# Designing a minibinder against a Methylococcaceae exosortase system-associated protein

The target is an exosortase system-associated protein of the TIGR04073 family, from Methylococcaceae.

Target sequence: MKQFRTLTLATAFALMTLASGAQADSAQKFGRGLAGMTCGVLELPGNIVKETRAKGPIGIPVGLALGVGMIVTRELVGVYEFLTAPFPVPPGFRPILSPEYPWDYFK

Starting binder sequence: SEEERLRRRARRFLRANRRIDRAKVRLARRVLRARLDAARRAGGPPGEVETLERYLEMLERVARKDDRIYDKFERLLQ

Computed backbone of the complex, before any changes:
Amino acid sequence: MKQFRTLTLATAFALMTLASGAQADSAQKFGRGLAGMTCGVLELPGNIVKETRAKGPIGIPVGLALGVGMIVTRELVGVYEFLTAPFPVPPGFRPILSPEYPWDYFK
Amino acid sequence: SEEERLRRRARRFLRANRRIDRAKVRLARRVLRARLDAARRAGGPPGEVETLERYLEMLERVARKDDRIYDKFERLLQ
């Protein structure tokens, strides 16, 4: 009983210390946050492109409205991801916004 | 014309944002390099040097992409 719980705790600790992938994922979150803070203005042309591709010319005014709102969102989420980069919040260091980077609208 | 006025405003706005964003990158780089140098000298927690090196590498990748994207948009607004 005691030995089994000790092995379980040791296994969990070893998995945490083998978190070299967590260091890489943390660095990706850091870079994602920085990109959101430094290229958030791209949300405007990005959303226009996205909505125009989806809806044709009516997508231009829709994309403009969404883009203005998304500039603010991208900057705020960017600050969050940048400041919390060492921590797995959300779990797995997963992106909060889509696309992951503002320049991905133009692929 | 109205279109030309809007294009000039867009260029000024883009350049202003580019300056601010370059300043953000310069500050982040300065802080990261200072922390990395301190960690190398003092021997910080296990993995701190590697984490800071990865952060700095990622910063430089983002900075290069930022510059490429801003260059593209500045050319489009000429």

Every structure and binding outcome here comes from computation, not from experiment.

1. The starting design serves as the current lead. Its Tyr55, on the second helix, hydrogen-bonds to target Ser26 and rests against Ser26, Ala27 and Phe30. What does Tyr55Val do to predicted binding? It impairs it severely. The mutant cannot be placed on the target with confidence. Valine is short and has no hydroxyl, so it probably replaces neither the ring's broad contact nor the hydrogen bond.

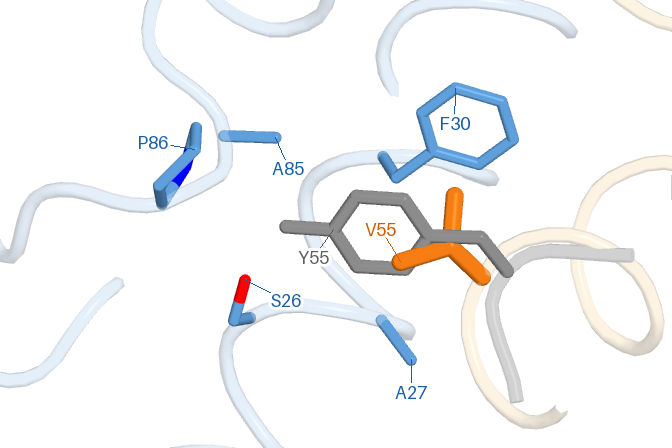
Tyr55Val laid onto the earlier design's pose, with the old side chain in gray, the new one in orange, and target residues including Ser26, Ala27 and Phe30 in blue. In every panel, a dashed line is a polar contact in that particular model; the text counts only contacts that most of the models share.

2. Phe73, near the end of the binder's second helix, lies against target Leu42 and Phe106. Is binding expected to get worse or better with Phe73Tyr? Worse, most likely. The tyrosine loses Leu42 and only grazes Phe106, although binder Leu59 gains a contact with target Phe30. The added hydroxyl may be a poor fit among nonpolar side chains that offer it no hydrogen-bonding partner.

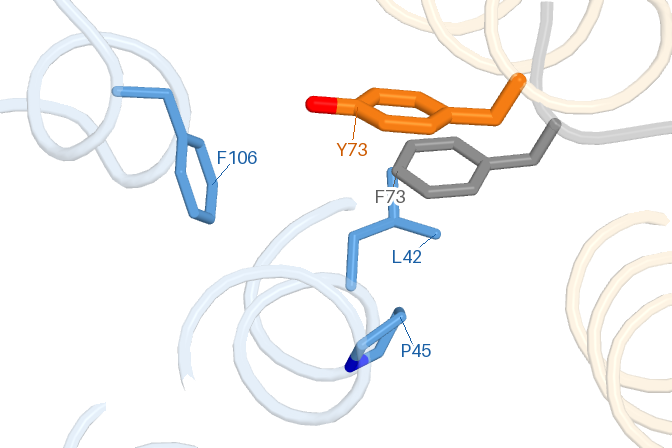
Phe73Tyr beside target Leu42, Pro45 and Phe106.

3. Tyr55Arg puts a long, positively charged side chain where the binder's ring meets target Ser26, Ala27 and Phe30. Does it leave predicted binding better or worse than in the current lead? Far worse. No reliable bound arrangement emerges. Arginine has reach and can donate hydrogen bonds, but its flexible chain and charged tip seem a poor substitute for an aromatic ring on this largely nonpolar patch.

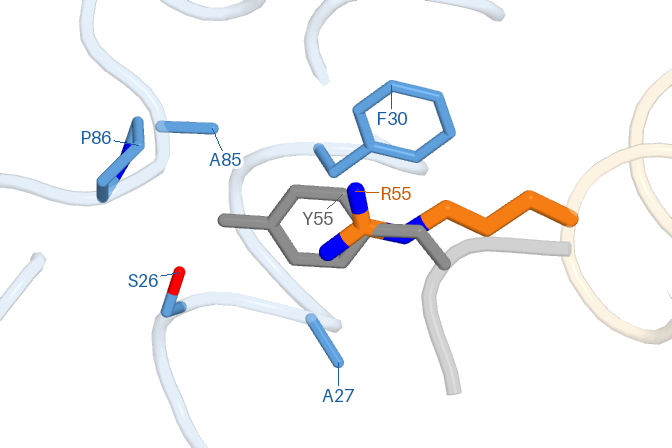
Tyr55Arg with target Ser26, Ala27, Phe30, Ala85 and Pro86.

4. Tyr70, on the binder's second helix, makes only glancing contact with target Thr38 and Val41. Would swapping in Tyr70Phe be an upgrade for binding? Yes, a predicted upgrade, and this mutant becomes the current lead. The phenylalanine merely brushes target Cys39, so the contacts do not explain the gain. One possibility is that a ring without a hydroxyl is easier to shield from water.

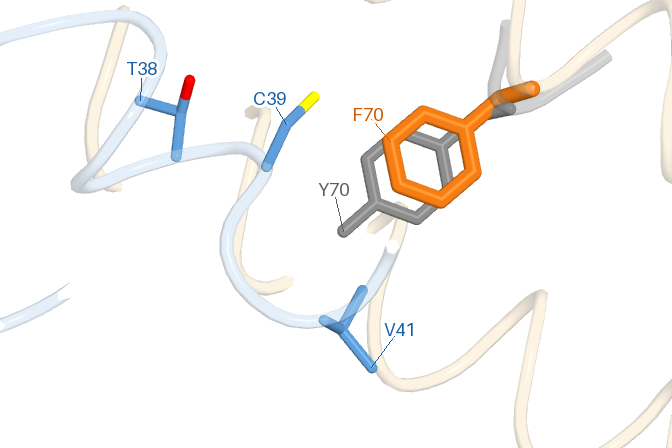
Tyr70Phe near target Thr38, Cys39 and Val41.

5. Tyr55Ser keeps a hydroxyl on the binder but removes the ring that covers target Ser26, Ala27 and Phe30. What is the computed consequence for binding? Greatly reduced binding. The mutant has no dependable placement on the target. Serine holds its hydroxyl much closer to the backbone, and together with the valine and arginine results this suggests that the site needs tyrosine's shape as well as its reach.

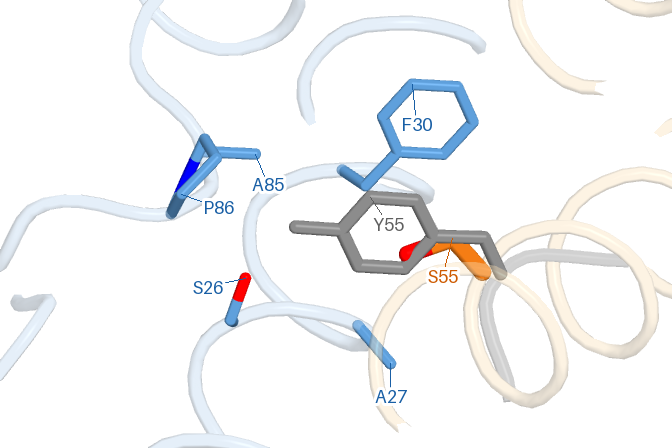
Tyr55Ser with target Ser26, Ala27, Phe30, Ala85 and Pro86.

6. Phe13, on the binder's first helix, sits against target Val41. How does Phe13Tyr affect modelled binding? It impairs it. The tyrosine still meets Val41, while a distant hydrogen bond between the backbone of binder Gly47 and target Gln23 disappears. A hydroxyl may be unwelcome beside the nonpolar valine, but the local contacts give no clear explanation.

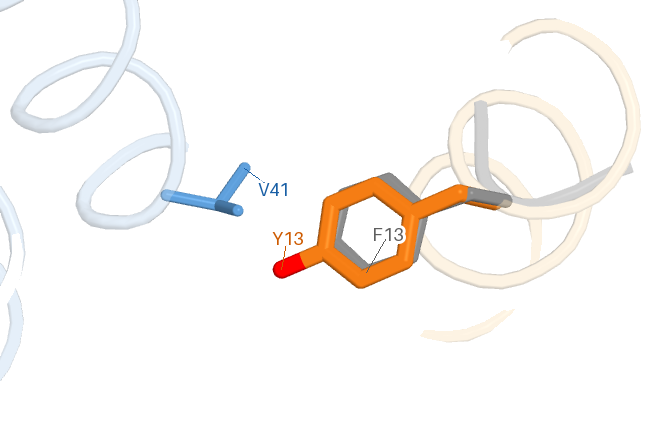
Phe13Tyr next to target Val41.

7. Binder Asn17, a turn farther along the first helix, also contacts target Val41. Does predicted binding get worse or better with Asn17Glu? Better, and the substitution joins Tyr70Phe in the current lead. Glutamate keeps the Val41 contact and adds no new partner, so the cause is uncertain. It generally suits a helix better than asparagine does, and its negative charge might also steady this arginine-rich stretch of the binder.

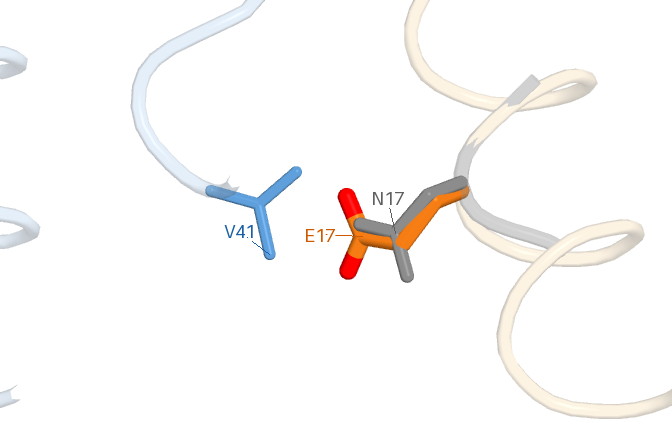
Asn17Glu next to target Val41.

8. Leu32Ala/Glu50Thr/Thr51Arg alters both binder helices. On the first, Leu32 contacts target Phe30; on the second, Glu50 skims target Gln23 and Thr51 hydrogen-bonds to it. Is this mutant predicted to bind better or worse than the current lead? Far worse. Its position on the target is left unresolved. Shortening the leucine could uncover Phe30, and a bulky arginine could disrupt the bond to Gln23, but this mutant alone cannot assign the blame.

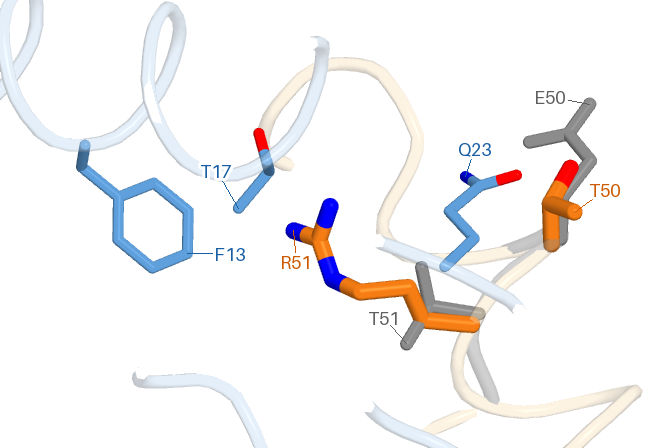
Glu50Thr and Thr51Arg laid onto the earlier design's pose, with the target's Phe13, Thr17 and Gln23.

9. Val25, on the binder's first helix, is only in light contact with target Thr38. Suppose Val25Ala is swapped in: is that an upgrade? No, a large downgrade in predicted binding. Alanine makes no lasting target contact. Binder Asp21 and Phe70 gain contacts with target Thr38 and Val41, respectively, but binder Val62 and Ile69 both lose target Trp103. The valine may act as a support that keeps the helices properly seated.

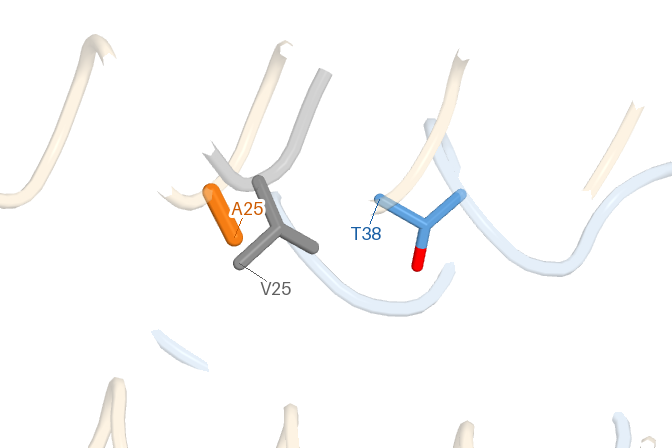
Val25Ala beside target Thr38.

10. Along the binder's second helix, Leu59 meets target Leu34, Ile69 meets target Leu42 and Trp103, and Phe73 meets target Leu42, Pro45 and Phe106. What is the expected consequence of Leu59Ala/Ile69Arg/Phe73Trp? Sharply reduced binding. No trustworthy complex is predicted. A gap at position 59, a buried charge at 69 and crowding at 73 are all plausible causes, and their effects cannot be separated here.

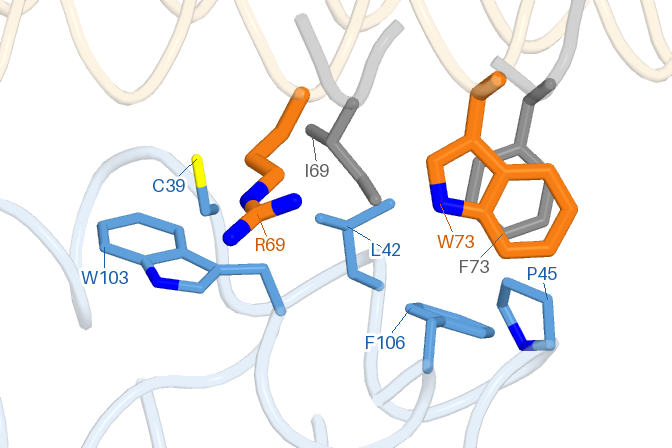
Ile69Arg and Phe73Trp among target Cys39, Leu42, Pro45, Trp103 and Phe106.

11. Glu50Thr, now on its own, removes a negative charge from the binder's second helix, where the glutamate just reaches target Gln23. What does it do to predicted binding? It has little effect, and the current lead stays. Threonine makes the same faint contact. This suggests that the loss in mutant 8 involves Leu32Ala, Thr51Arg or both.

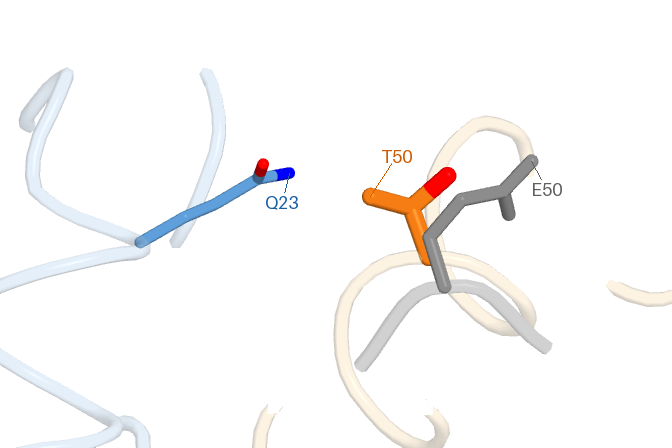
Glu50Thr beside target Gln23.

12. Ala28, on the binder's first helix, rests against target Phe82. Should we expect worse or better binding with Ala28His? Much worse, by the prediction. Histidine keeps Phe82 and adds target Leu34. Binder Asp21 gains a hydrogen bond to target Thr38, while binder Lys24 loses its salt bridge with target Glu75. The polar ring is probably too bulky or too hard to bury in this nonpolar spot, despite the added contact.

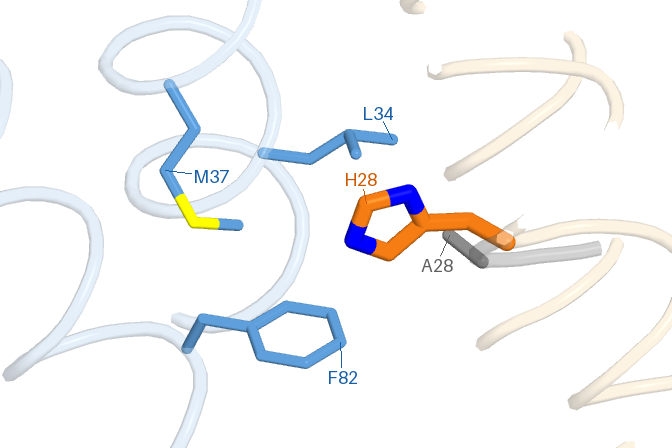
Ala28His with target Leu34, Met37 and Phe82.

13. Lys24Glu/Tyr55Leu/Ile69Arg spans much of the interface. Lys24, on the binder's first helix, hydrogen-bonds to the backbone of target Met37, leans on Thr38 and pairs with Glu75. Binder Tyr55 contacts target Ser26, Ala27, Phe30 and Ala85, and binder Ile69 contacts target Leu42 and Trp103. Does the combination leave modelled binding better or worse than in the current lead? Far worse. No convincing bound structure results. Repulsion from Glu75, loss of the tyrosine ring and a charge in a nonpolar patch could each contribute.

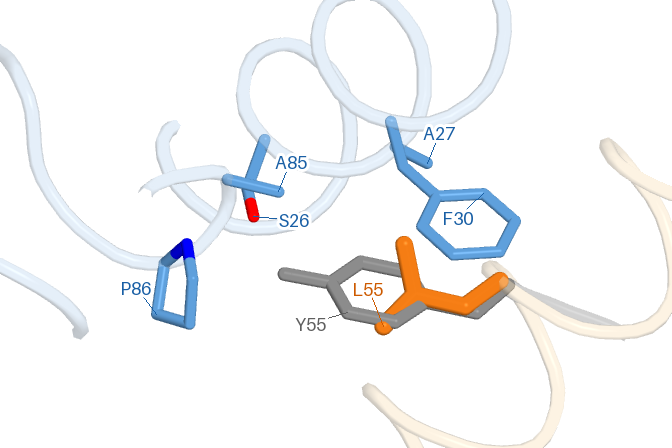
Tyr55Leu laid onto the earlier design's pose, with target Ser26, Ala27, Phe30, Ala85 and Pro86.

14. Glu50Arg reverses the charge of the binder residue that grazes target Gln23. Would that be an upgrade for binding? No, the prediction is more of a wash, and the current lead keeps its glutamate. Arginine finds no consistent partner on the target. Since negative, neutral and positive side chains fare about equally, position 50 appears to contribute little to the interface.

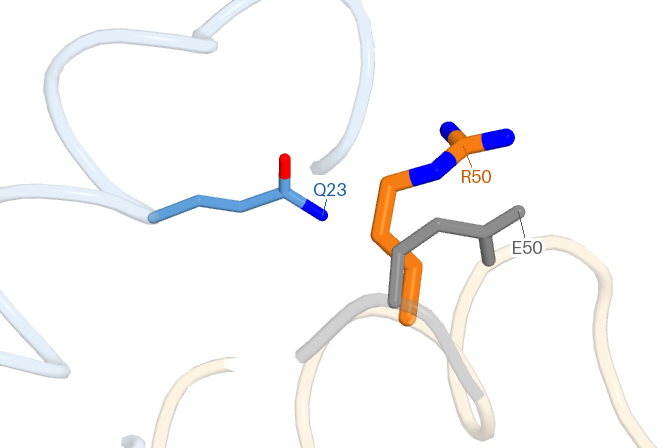
Glu50Arg near target Gln23.

15. Lys24Trp puts a large aromatic group in place of the binder lysine that engages the target's Met37 backbone, Thr38 and Glu75. What is the modelled consequence? Greatly reduced binding. The mutant cannot be positioned with any certainty. Tryptophan lacks lysine's flexible, charged tip, so it probably cannot reproduce the polar contacts, and its bulk may also crowd the site.

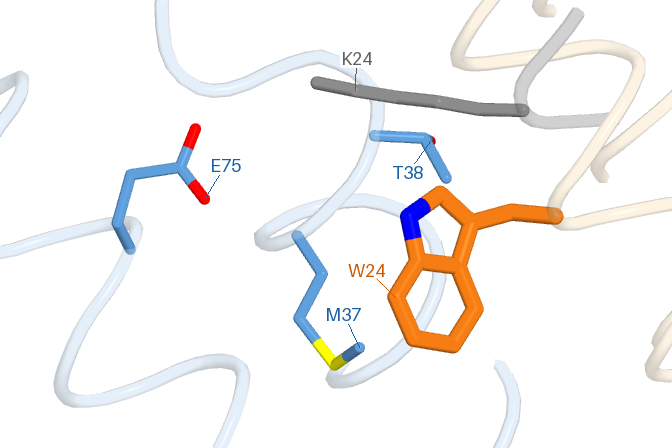
Lys24Trp with target Met37, Thr38 and Glu75.

16. Binder Ala28 contacts target Phe82, while Arg54 and Lys65, on the binder's second helix, contact target Gln23 and Trp103, respectively. What does Ala28Val/Arg54Leu/Lys65Glu do to predicted binding? It improves it, and all three substitutions enter the current lead. Valine reaches target Phe30 as well as Phe82, and Leu54 and Glu65 keep their predecessors' partners. Binder Lys24 loses its salt bridge with target Glu75, and binder Met58 loses target Gln28 and Phe30. Valine may fill the nonpolar space better than alanine without histidine's drawbacks, and less positive charge may ease repulsion within the binder, but no single substitution can be credited.

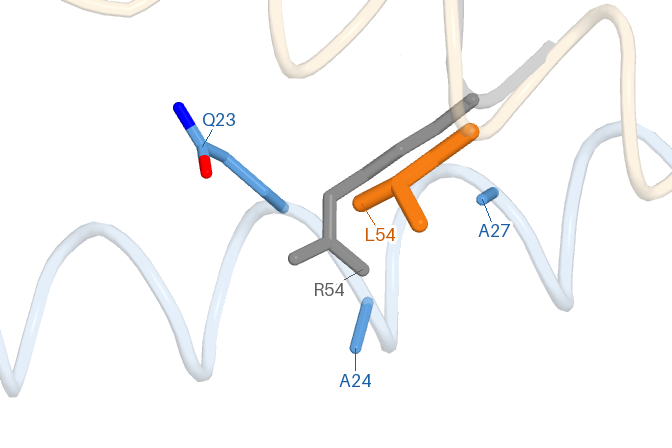
Arg54Leu beside target Gln23, Ala24 and Ala27.

17. Binder Leu59 lies against target Leu34. Binder Ile69 and Phe73 share target Leu42 and Phe106, and also reach target Trp103 and Pro45, respectively. Is binding predicted to get worse or better with Leu59Asn/Ile69Leu/Phe73Val? Worse, most likely. Asn59 keeps Leu34 and Leu69 adds target Pro102, but Val73 loses Leu42. Elsewhere, binder Asp21 gains target Thr38 and binder Phe70 gains target Leu42, while binder Val28 loses target Phe30 and binder Tyr55 loses target Ala85. A polar amide beside Leu34 or the missing ring at position 73 could be responsible, though neither is tested alone.

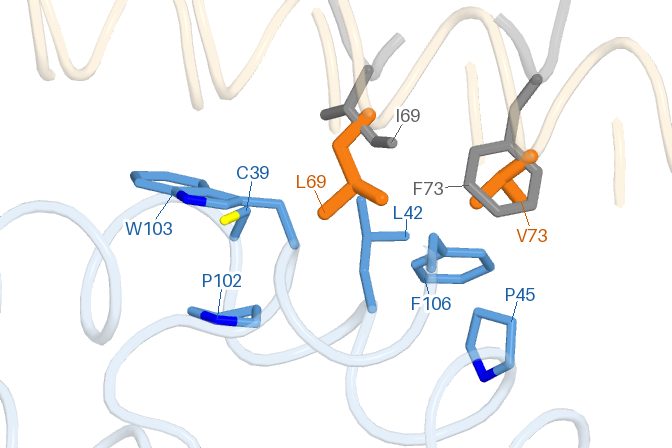
Ile69Leu and Phe73Val among target Leu42, Pro45, Pro102, Trp103 and Phe106.

The best design overall is mutant 16, which carries Asn17Glu/Ala28Val/Arg54Leu/Lys65Glu/Tyr70Phe. It has a confidently modelled interface and is predicted to bind far better than the starting design.

Final binder sequence: SEEERLRRRARRFLRAERRIDRAKVRLVRRVLRARLDAARRAGGPPGEVETLELYLEMLERVAREDDRIFDKFERLLQ

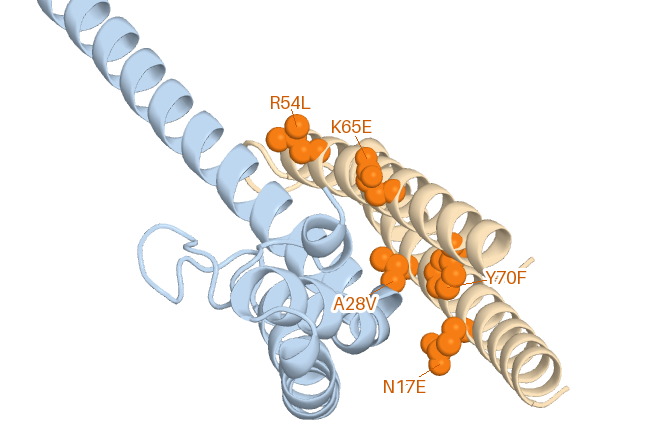
The whole final complex, with the target in pale blue, the binder in pale orange and the side chains that differ from the start as orange spheres.

For this target, the predictions favor a largely nonpolar stripe along the binder's second helix. Tyr55 has the clearest support: its ring covers target Ala27 and Phe30, it hydrogen-bonds to target Ser26, and valine, arginine and serine all fare far worse. Binder Met58, Leu59, Val62 and Ile69 continue the stripe across target Gly31, Leu34, Leu42 and Trp103, although none is tested alone. Position 73 completes it, with phenylalanine preferred over tyrosine against target Leu42, Pro45 and Phe106. Hydrogen bonds from binder Thr51 and the Gly47 backbone to target Gln23, and from binder Asp66 to target Thr38, accompany these contacts.

On the binder's first helix, the predictions favor Phe13 and Glu17 beside target Val41, valine over alanine at position 25, and a small nonpolar residue at 28 facing target Phe82, with binder Leu32 retained against target Phe30. Binder Lys24 is best kept, with its hydrogen bond to the target's Met37 backbone, though its salt bridge appears dispensable. There is room to vary the charge at position 50, and Leu54 and Glu65 are accepted together with Val28. The predictions argue against adding hydroxyls to the binder's rings at 13, 70 and 73, placing bulky rings at 24 or 28, and combining substitutions that shrink the nonpolar stripe or put polar or charged groups into it.